Q: The target is the DUF5659 domain-containing protein from Clostridia. Every structure and every effect discussed here is computed from predicted interfaces, not measured.
Target sequence: MYNFENVKGLYEDGYRCIYYDNTENNPSVYLKNFESEDSKEIQFENEEQFAQFKDYLDSLNTLRD
Starting binder sequence: SMEQEKILNQLEELIERIKNGEFKSAEEVFKEVKKLDWPEDPSIEISLMDLQVAMKEGESKRFLAEFLEELLKHLIIKFAAEDN

Co-folded model of the target and the binder:
């Protein structure tokens, strides 16, 4: 189980969120670091933690406009 | 479904065009990605947001192609599961 800070840390380490699956009780994400070729499938603790990550991504897109 | 097959075919073709060097920049690649007939799916929207972030961070056309290949693999599995 991961919280927003854990996944944000992975993102800052070069992992990218390739695929999101919210068809189960806990949102899950497939991440890949293309530099290291490492991949992970993780679950957020709950939808609130996932929503914080979505807000983080949205803020990155807005700042880079 | 026919809509799902359409987007998978479109995505596969676009990936090949990127690998064949048909685009000048990652921004041009992303513009073509957004033109695809994506179904309304929150999971896909998030994937496209992250692809856009990667493009804005200066990632290469090759990086975007590799990202899209991984997305294609997962969509194939996701769509197959939804048909059952």
């Amino acid at each position: 189980m991961y919280n927003f800070e854990n996944v944000k840390g992975l993102y800052e380490d070069g992992y990218r969120c390739i695929y999101y699956d919210n068809t189960e009780n806990n949102p899950s994400v497939y991440l890949k670091n293309f530099e290291s070729e490492d991949s992970k499938e993780i679950q957020f603790e709950n939808e609130e933690q996932f929503a914080q990550f979505k807000d983080y991504l949205d803020s990155l897109n807005t700042l880079r406009d | 479904s026919m809509e799902q097959e359409k987007i998978l075919n479109q995505l596969e073709e676009l990936i090949e065009r990127i690998k064949n060097g048909e685009f000048k920049s990652a921004e041009e690649v992303f513009k073509e990605v957004k033109k695809l007939d994506w179904p309304e799916d929150p999971s896909i929207e998030i994937s496209l947001m992250d692809l856009q972030v990667a493009m804005k961070e200066g990632e290469s056309k090759r990086f975007l192609a590799e990202f899209l290949e991984e997305l294609l693999k997962h969509l194939i599995i996701k769509f197959a599961a939804e048909d059952n």
Take the H74->L/L75->G mutant first. Both residues sit on the binder's helix 4. H74 packs against target Y19 and Y30, while L75 only grazes Y19. What happens?

A: The pair is predicted to impair binding. The mutant has no reliably placed interface, so its new contacts can't be read. One plausible factor is that glycine has no side chain and loosens helices, but the two substitutions aren't separated. The starting design remains the parent.

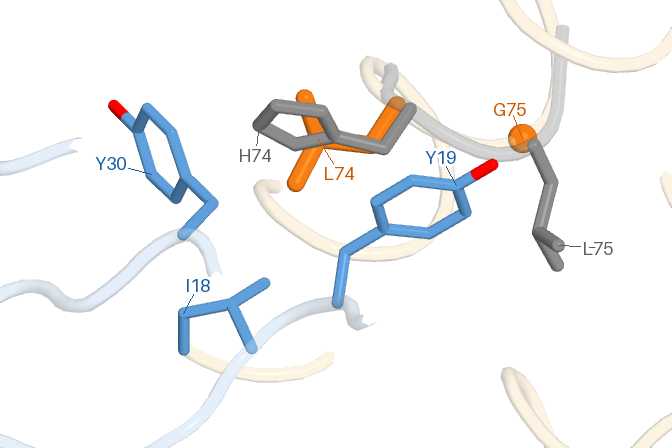
Close-up of H74->L/L75->G near target I18, Y19 and Y30, with the old side chains gray, the new ones orange and the target's residues blue. In every panel, a dashed line is a polar contact in that particular model; some don't hold up in repeat predictions, and the text doesn't count them.

Q: Now I46->F/H74->I. I46, on the binder's helix 3, packs on target Y20, F50 and K54; H74 still lies against Y19 and Y30.

A: Computed binding goes up, and this mutant becomes the parent. F46 keeps the old contacts and adds target C17, F53 and L57, while I74 keeps both tyrosines and adds I18. Some contacts disappear, including those between binder D50 and target Y11. The likely reason is that larger or greasier side chains suit this mostly nonpolar surface, though the two changes can't be credited separately.

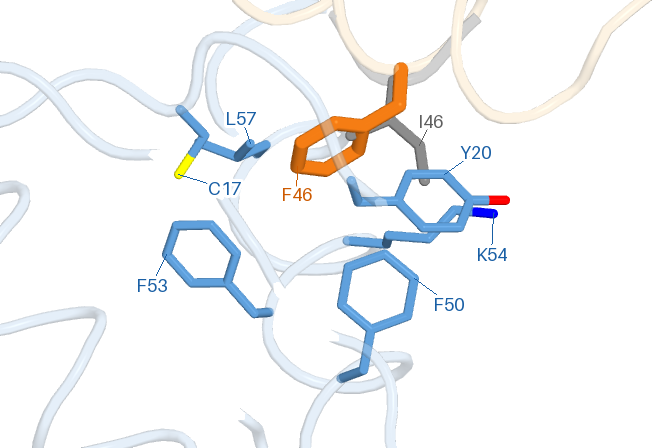
Close-up of I46->F beside target C17, Y20, F50, F53, K54 and L57.

Q: What if that new F46 becomes lysine, in F46->K/K56->R? F46 reaches six target residues. K56, also on helix 3, hydrogen-bonds to N61, packs on R64 and forms a salt bridge with D65, all on the target.

A: The calculation strongly disfavors it, so the parent stays. K46 touches only target Y20, and R56 has no steady contact despite keeping the positive charge. A charged chain probably fits poorly where an aromatic ring was buried among nonpolar neighbors. How much each substitution contributes is unknown.

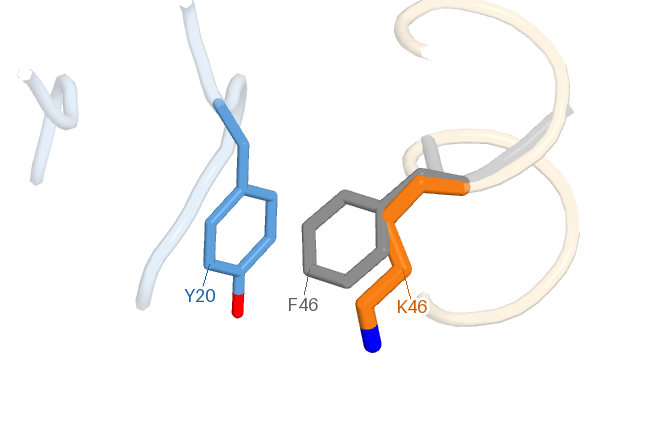
Close-up of F46->K near target Y20, with the old binder laid onto the new pose.

Q: Consider F46->H/D50->R/F67->P. F46 has the contacts just described. D50, on helix 3, packs on target C17 and L57 and hydrogen-bonds to C17's backbone. F67, on helix 4, packs on target R16, I18 and F34.

A: This triple mutant is computed to be highly unfavorable, and the parent is kept. None of the three new side chains has a dependable position against the target. Proline tends to break helices, which may be part of the problem at 67, but the loss belongs to the group and can't be assigned.

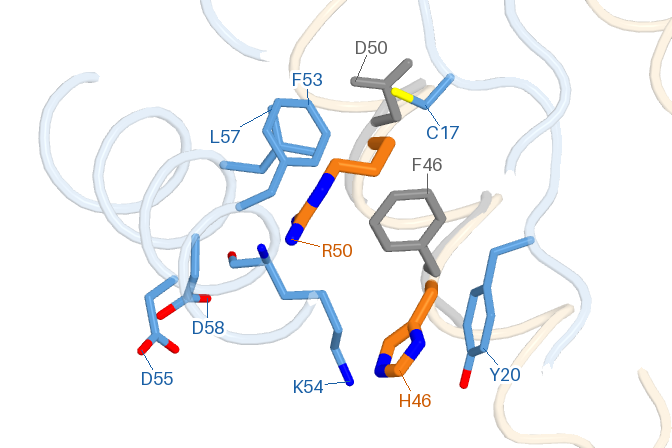
Close-up of D50->R and F46->H near target C17, Y20, F53, K54, D55, L57 and D58, with the mutant laid onto the earlier design's pose.

Q: Next is E59->D/E70->R/I74->M. E59, in a binder loop, is only marginally near target R16. E70, on helix 4, has a salt bridge with target K32, a hydrogen bond to Y30 and packing on I18, K32 and F34. I74 packs on I18, Y19 and Y30.

A: Binding is predicted to be severely impaired, leaving the parent unchanged. The mutant's contacts can't be read with confidence. The charge reversal at 70 is a reasonable suspect, since arginine would face the positively charged K32 of the target, but the three substitutions were made together.

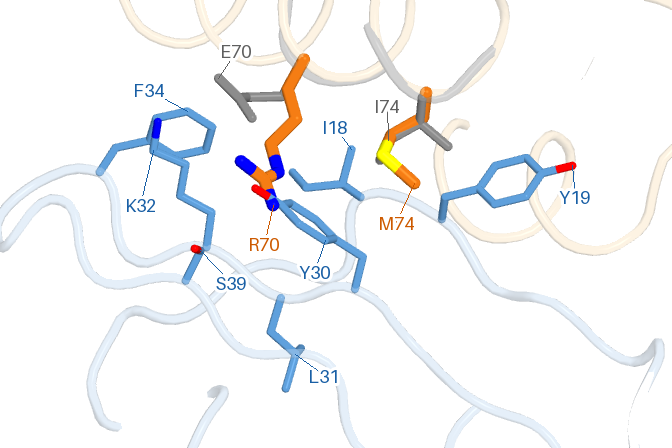
Close-up of E70->R and I74->M near target I18, Y19, Y30, L31, K32, F34 and S39, with the mutant laid onto the earlier design's pose.

Q: A smaller step is V53->I, alone. V53 is on helix 3 and packs on target L60 and N61.

A: The calculation favors it, and I53 is carried forward in the parent. I53 packs on target L57 and N61, giving up L60. Around it, F46 gains Y19 but drops F53 and K54, and D50 loses its hydrogen bond to C17's backbone. Isoleucine's slightly larger nonpolar side chain may fill this spot better, though the contacts are exchanged more than added.

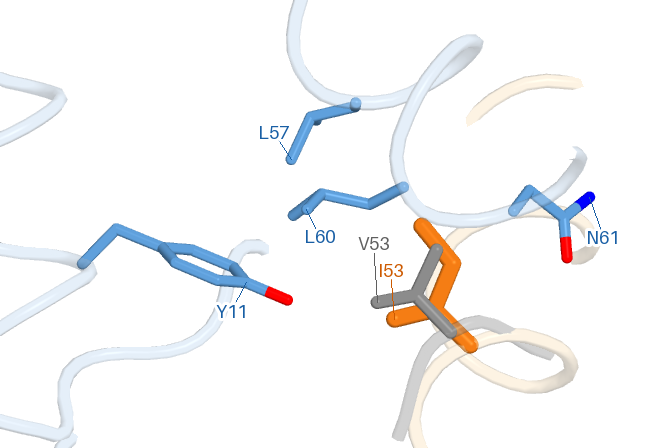
Close-up of V53->I near target Y11, L57, L60 and N61.

Q: And E66->D? E66, on helix 4, packs on target F34 and sits close to the target's E37, a neighbor of like charge.

A: Computed binding hardly moves, so the parent stays as it was. D66 still packs on F34 and is no longer noted as crowding E37. The shorter acid keeps the contact and the charge, which may be why so little changes.

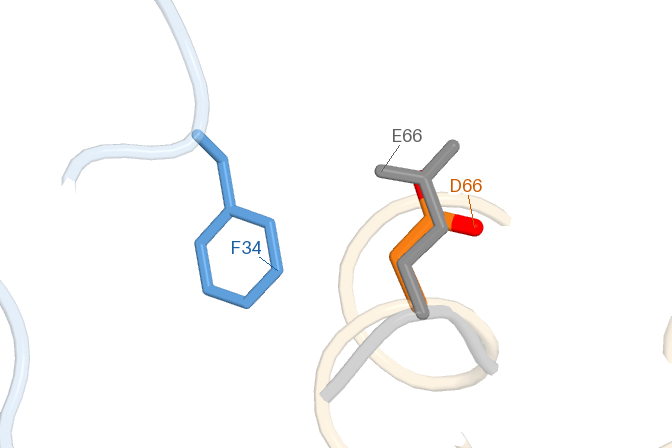
Close-up of E66->D beside target F34.

Q: Try bulk: P42->M/I74->F/K78->W. P42, on helix 3, makes slight contact with target Y20. I74 packs on I18, Y19 and Y30. K78, on helix 4, packs on Y19 and has a salt bridge with D21.

A: It is predicted to impair binding badly, and the parent holds its place. M42 packs on target Y19, F74 keeps both tyrosines but loses I18, and W78 packs on D21 without a salt bridge. Meanwhile F46 loses C17, Y19 and L57. The added bulk may disturb the packing around F46, but no single substitution can be blamed.

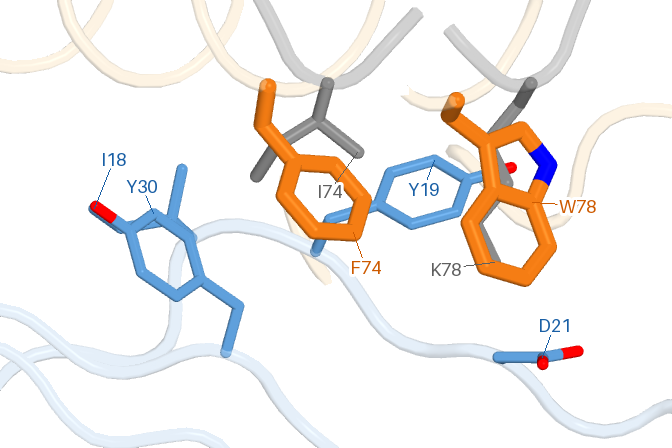
Close-up of I74->F and K78->W near target I18, Y19, D21 and Y30.

Q: What about a residue away from the target? A26->S is on the binder's helix 2, where A26 has no steady target contact.

A: The computed effect is negligible, and the parent is retained. S26 doesn't touch the target either. M49 loses its packing on target D58, with no visible link to the substitution. A small side chain replacing another small one, away from the interface, would be expected to matter little.

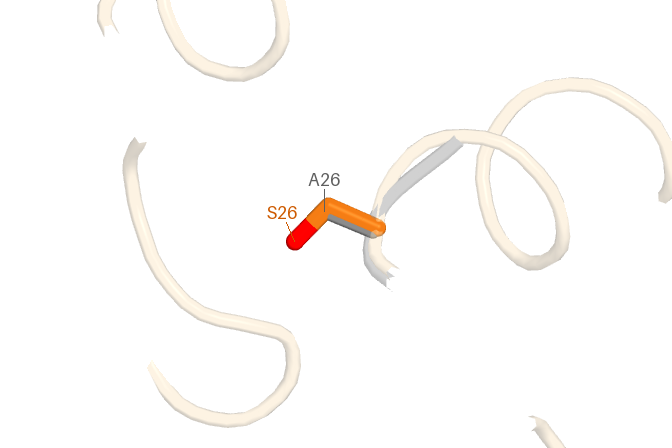
Close-up of A26->S, with no target residue near enough to be drawn.

Q: I76->E is more drastic, swapping a nonpolar side chain for a charged one on helix 4. I76 also lacks a steady target contact.

A: Again the calculation sees essentially no difference, and the parent doesn't change. E76 makes no steady contact with the target. With nothing gained or lost at the interface, a neutral result is unsurprising.

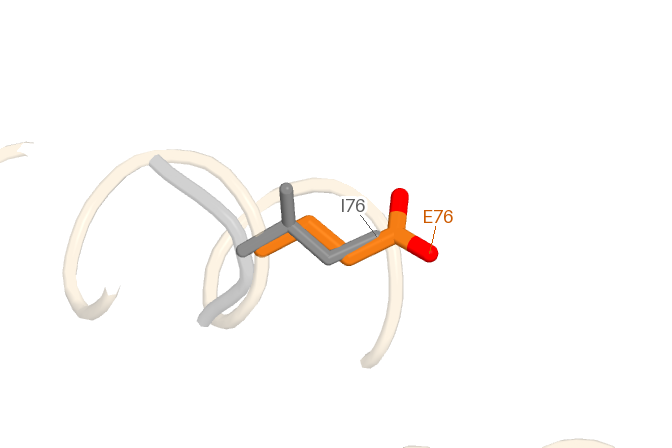
Close-up of I76->E, with no target residue near enough to be drawn.

Q: Now S43->V/E70->I/K78->R. S43, on helix 3, packs on target Y19 and Y20 and hydrogen-bonds to Y20's backbone. E70 and K78 still have their salt bridges, with K32 and D21.

A: The calculation disfavors this mutant heavily; the parent remains. V43 keeps its packing but not the hydrogen bond. I70 packs on I18 and F34 but loses Y30 and K32, and R78 has only a weak touch on Y19. Losing polar and charged partners likely hurts, although the share due to each substitution is unresolved.

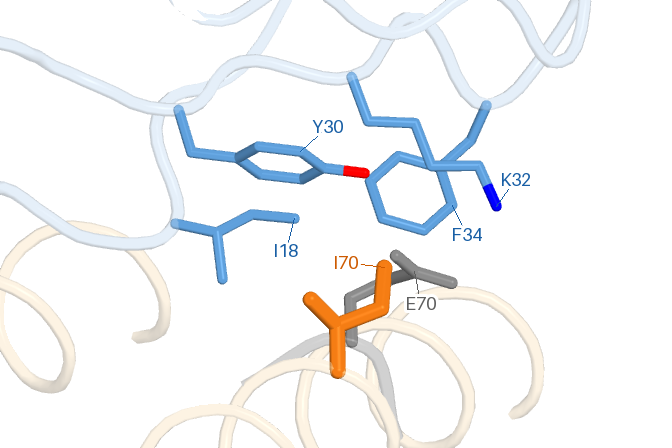
Close-up of E70->I near target I18, Y30, K32 and F34.

Q: K56->E tests one charge by itself. K56 hydrogen-bonds to target N61, packs on R64 and pairs with D65.

A: Binding is predicted to fall sharply, so K56 stays in the parent. E56 loses all those contacts and faces D65 with the same negative charge. Q52 on the binder also loses its hydrogen bond to N61. Here the effect belongs to one substitution, and repulsion replacing attraction is a likely cause.

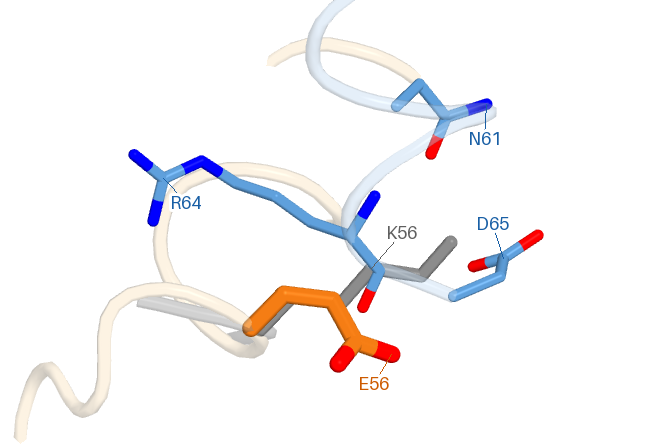
Close-up of K56->E near target N61, R64 and D65.

Q: K78->M removes another positive charge, also alone. K78 packs on target Y19 and has a salt bridge with D21.

A: This one is computed to be roughly neutral, and the parent is kept. M78 still packs on Y19 but can't pair with D21, and E70 loses its packing on I18. The retained nonpolar contact may make up for the missing salt bridge.

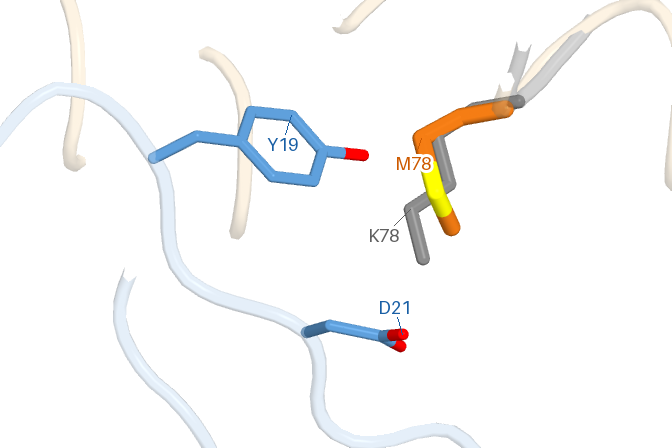
Close-up of K78->M near target Y19 and D21.

Q: Then F46->V/M49->R/F67->Y. F46 packs on target C17, Y19, Y20, F50 and L57. M49, on helix 3, packs on L57 and D58, and F67 packs on C17, I18 and F34.

A: Computed binding goes down by a wide margin, and the parent survives. V46 retains only Y20. R49 gains a salt bridge with D58 but loses L57, while Y67 keeps its packing and adds a hydrogen bond to C17's backbone. The new polar contacts don't rescue the mutant, perhaps because valine is too small to replace the ring at 46, but the effects remain entangled.

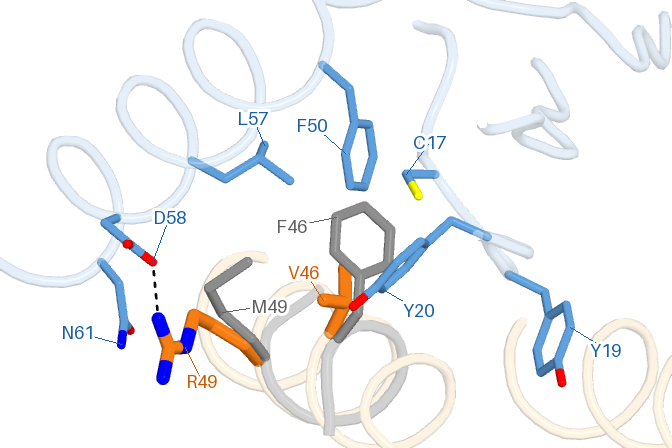
Close-up of F46->V and M49->R near target C17, Y19, Y20, F50, L57, D58 and N61.

Q: Consider D50->N/K61->P/E66->D. D50 packs on target C17, K61 at helix 4 has no steady target contact, and E66 packs on F34 near E37.

A: The combination is predicted to improve binding and becomes the parent. N50 still packs on C17, P61 remains without contact, and D66 still packs on F34. These contacts don't explain the gain. E66->D was neutral alone in an earlier parent, so D50->N, K61->P or the combination may matter more.

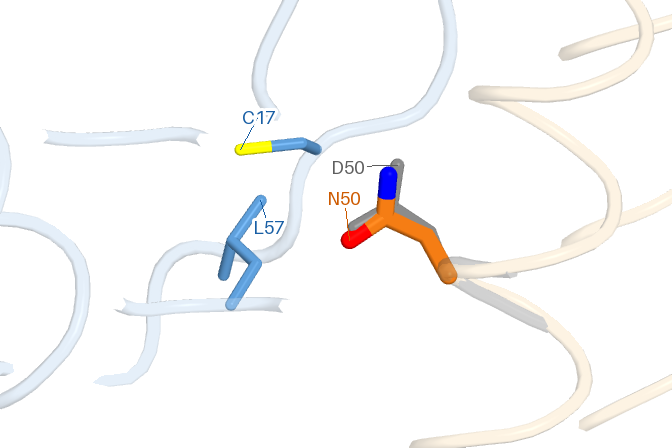
Close-up of D50->N near target C17 and L57.

Q: Finally for helix 3, M49->P. In this parent, M49 packs on target L57.

A: It is computed to be very unfavorable, so M49 stays. P49's backbone hydrogen-bonds to N61 and N50 gains a hydrogen bond to C17's backbone, yet the packing on L57 is gone, as is Q52's hydrogen bond to N61. Proline is a poor fit within most helices, which may outweigh the new contacts.

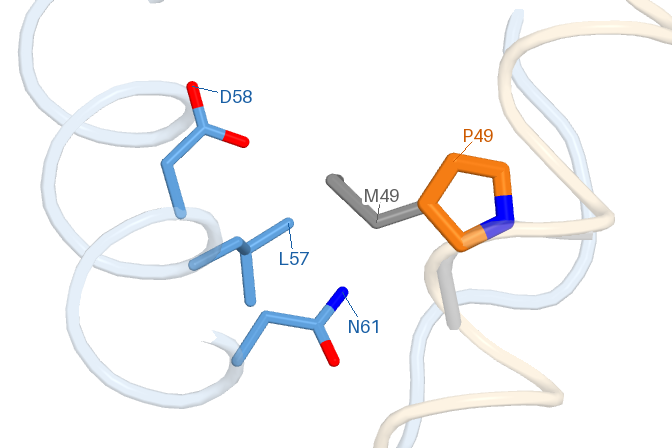
Close-up of M49->P near target L57, D58 and N61.

Q: Which design is best overall, and what does it contain?

A: It is the parent carrying I46->F, H74->I, V53->I, D50->N, K61->P and E66->D, with predicted binding far better than the starting design's.
Final binder sequence: SMEQEKILNQLEELIERIKNGEFKSAEEVFKEVKKLDWPEDPSIEFSLMNLQIAMKEGESPRFLADFLEELLKILIIKFAAEDN

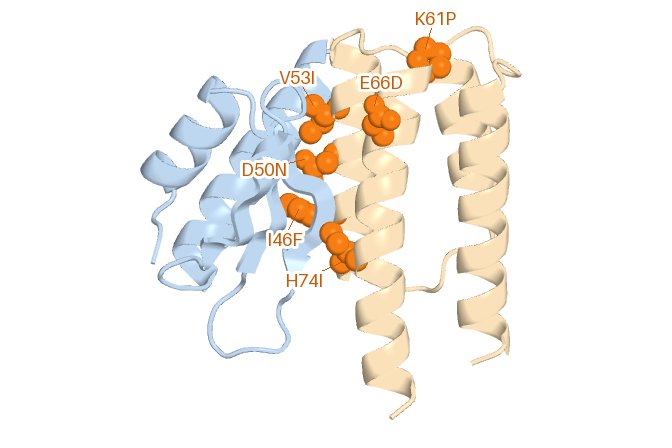
The whole final complex, with the target pale blue, the binder pale orange and the side chains that differ from the start shown as orange spheres.

Q: So what does this target want from a binder?

A: The predictions favor a nonpolar core. On helix 3, phenylalanine at 46 sits among target C17, Y19, Y20, F50 and L57; lysine, histidine and valine there all appeared in strongly disfavored mutants, though never alone. Isoleucine at 53 is favored over valine by a direct test. Methionine at 49 should stay, and proline there is clearly disfavored.

On helix 4, F67 and I74 supply more nonpolar packing. Their replacements fared poorly only in combinations, so the case for keeping them is weaker.

Around that core, charge should match the target. K56 facing D65 is the firmest example, since glutamate alone is strongly disfavored. E70 facing K32 and Y30 looks similar, but its evidence comes from combinations. K78 is more forgiving, as methionine does about as well. Position 66 accepts either acid, and positions 26 and 76, away from the target, tolerate the changes tried. The things to avoid are reversed charges beside D65 and probably K32, polar or undersized side chains at 46, and proline at 49.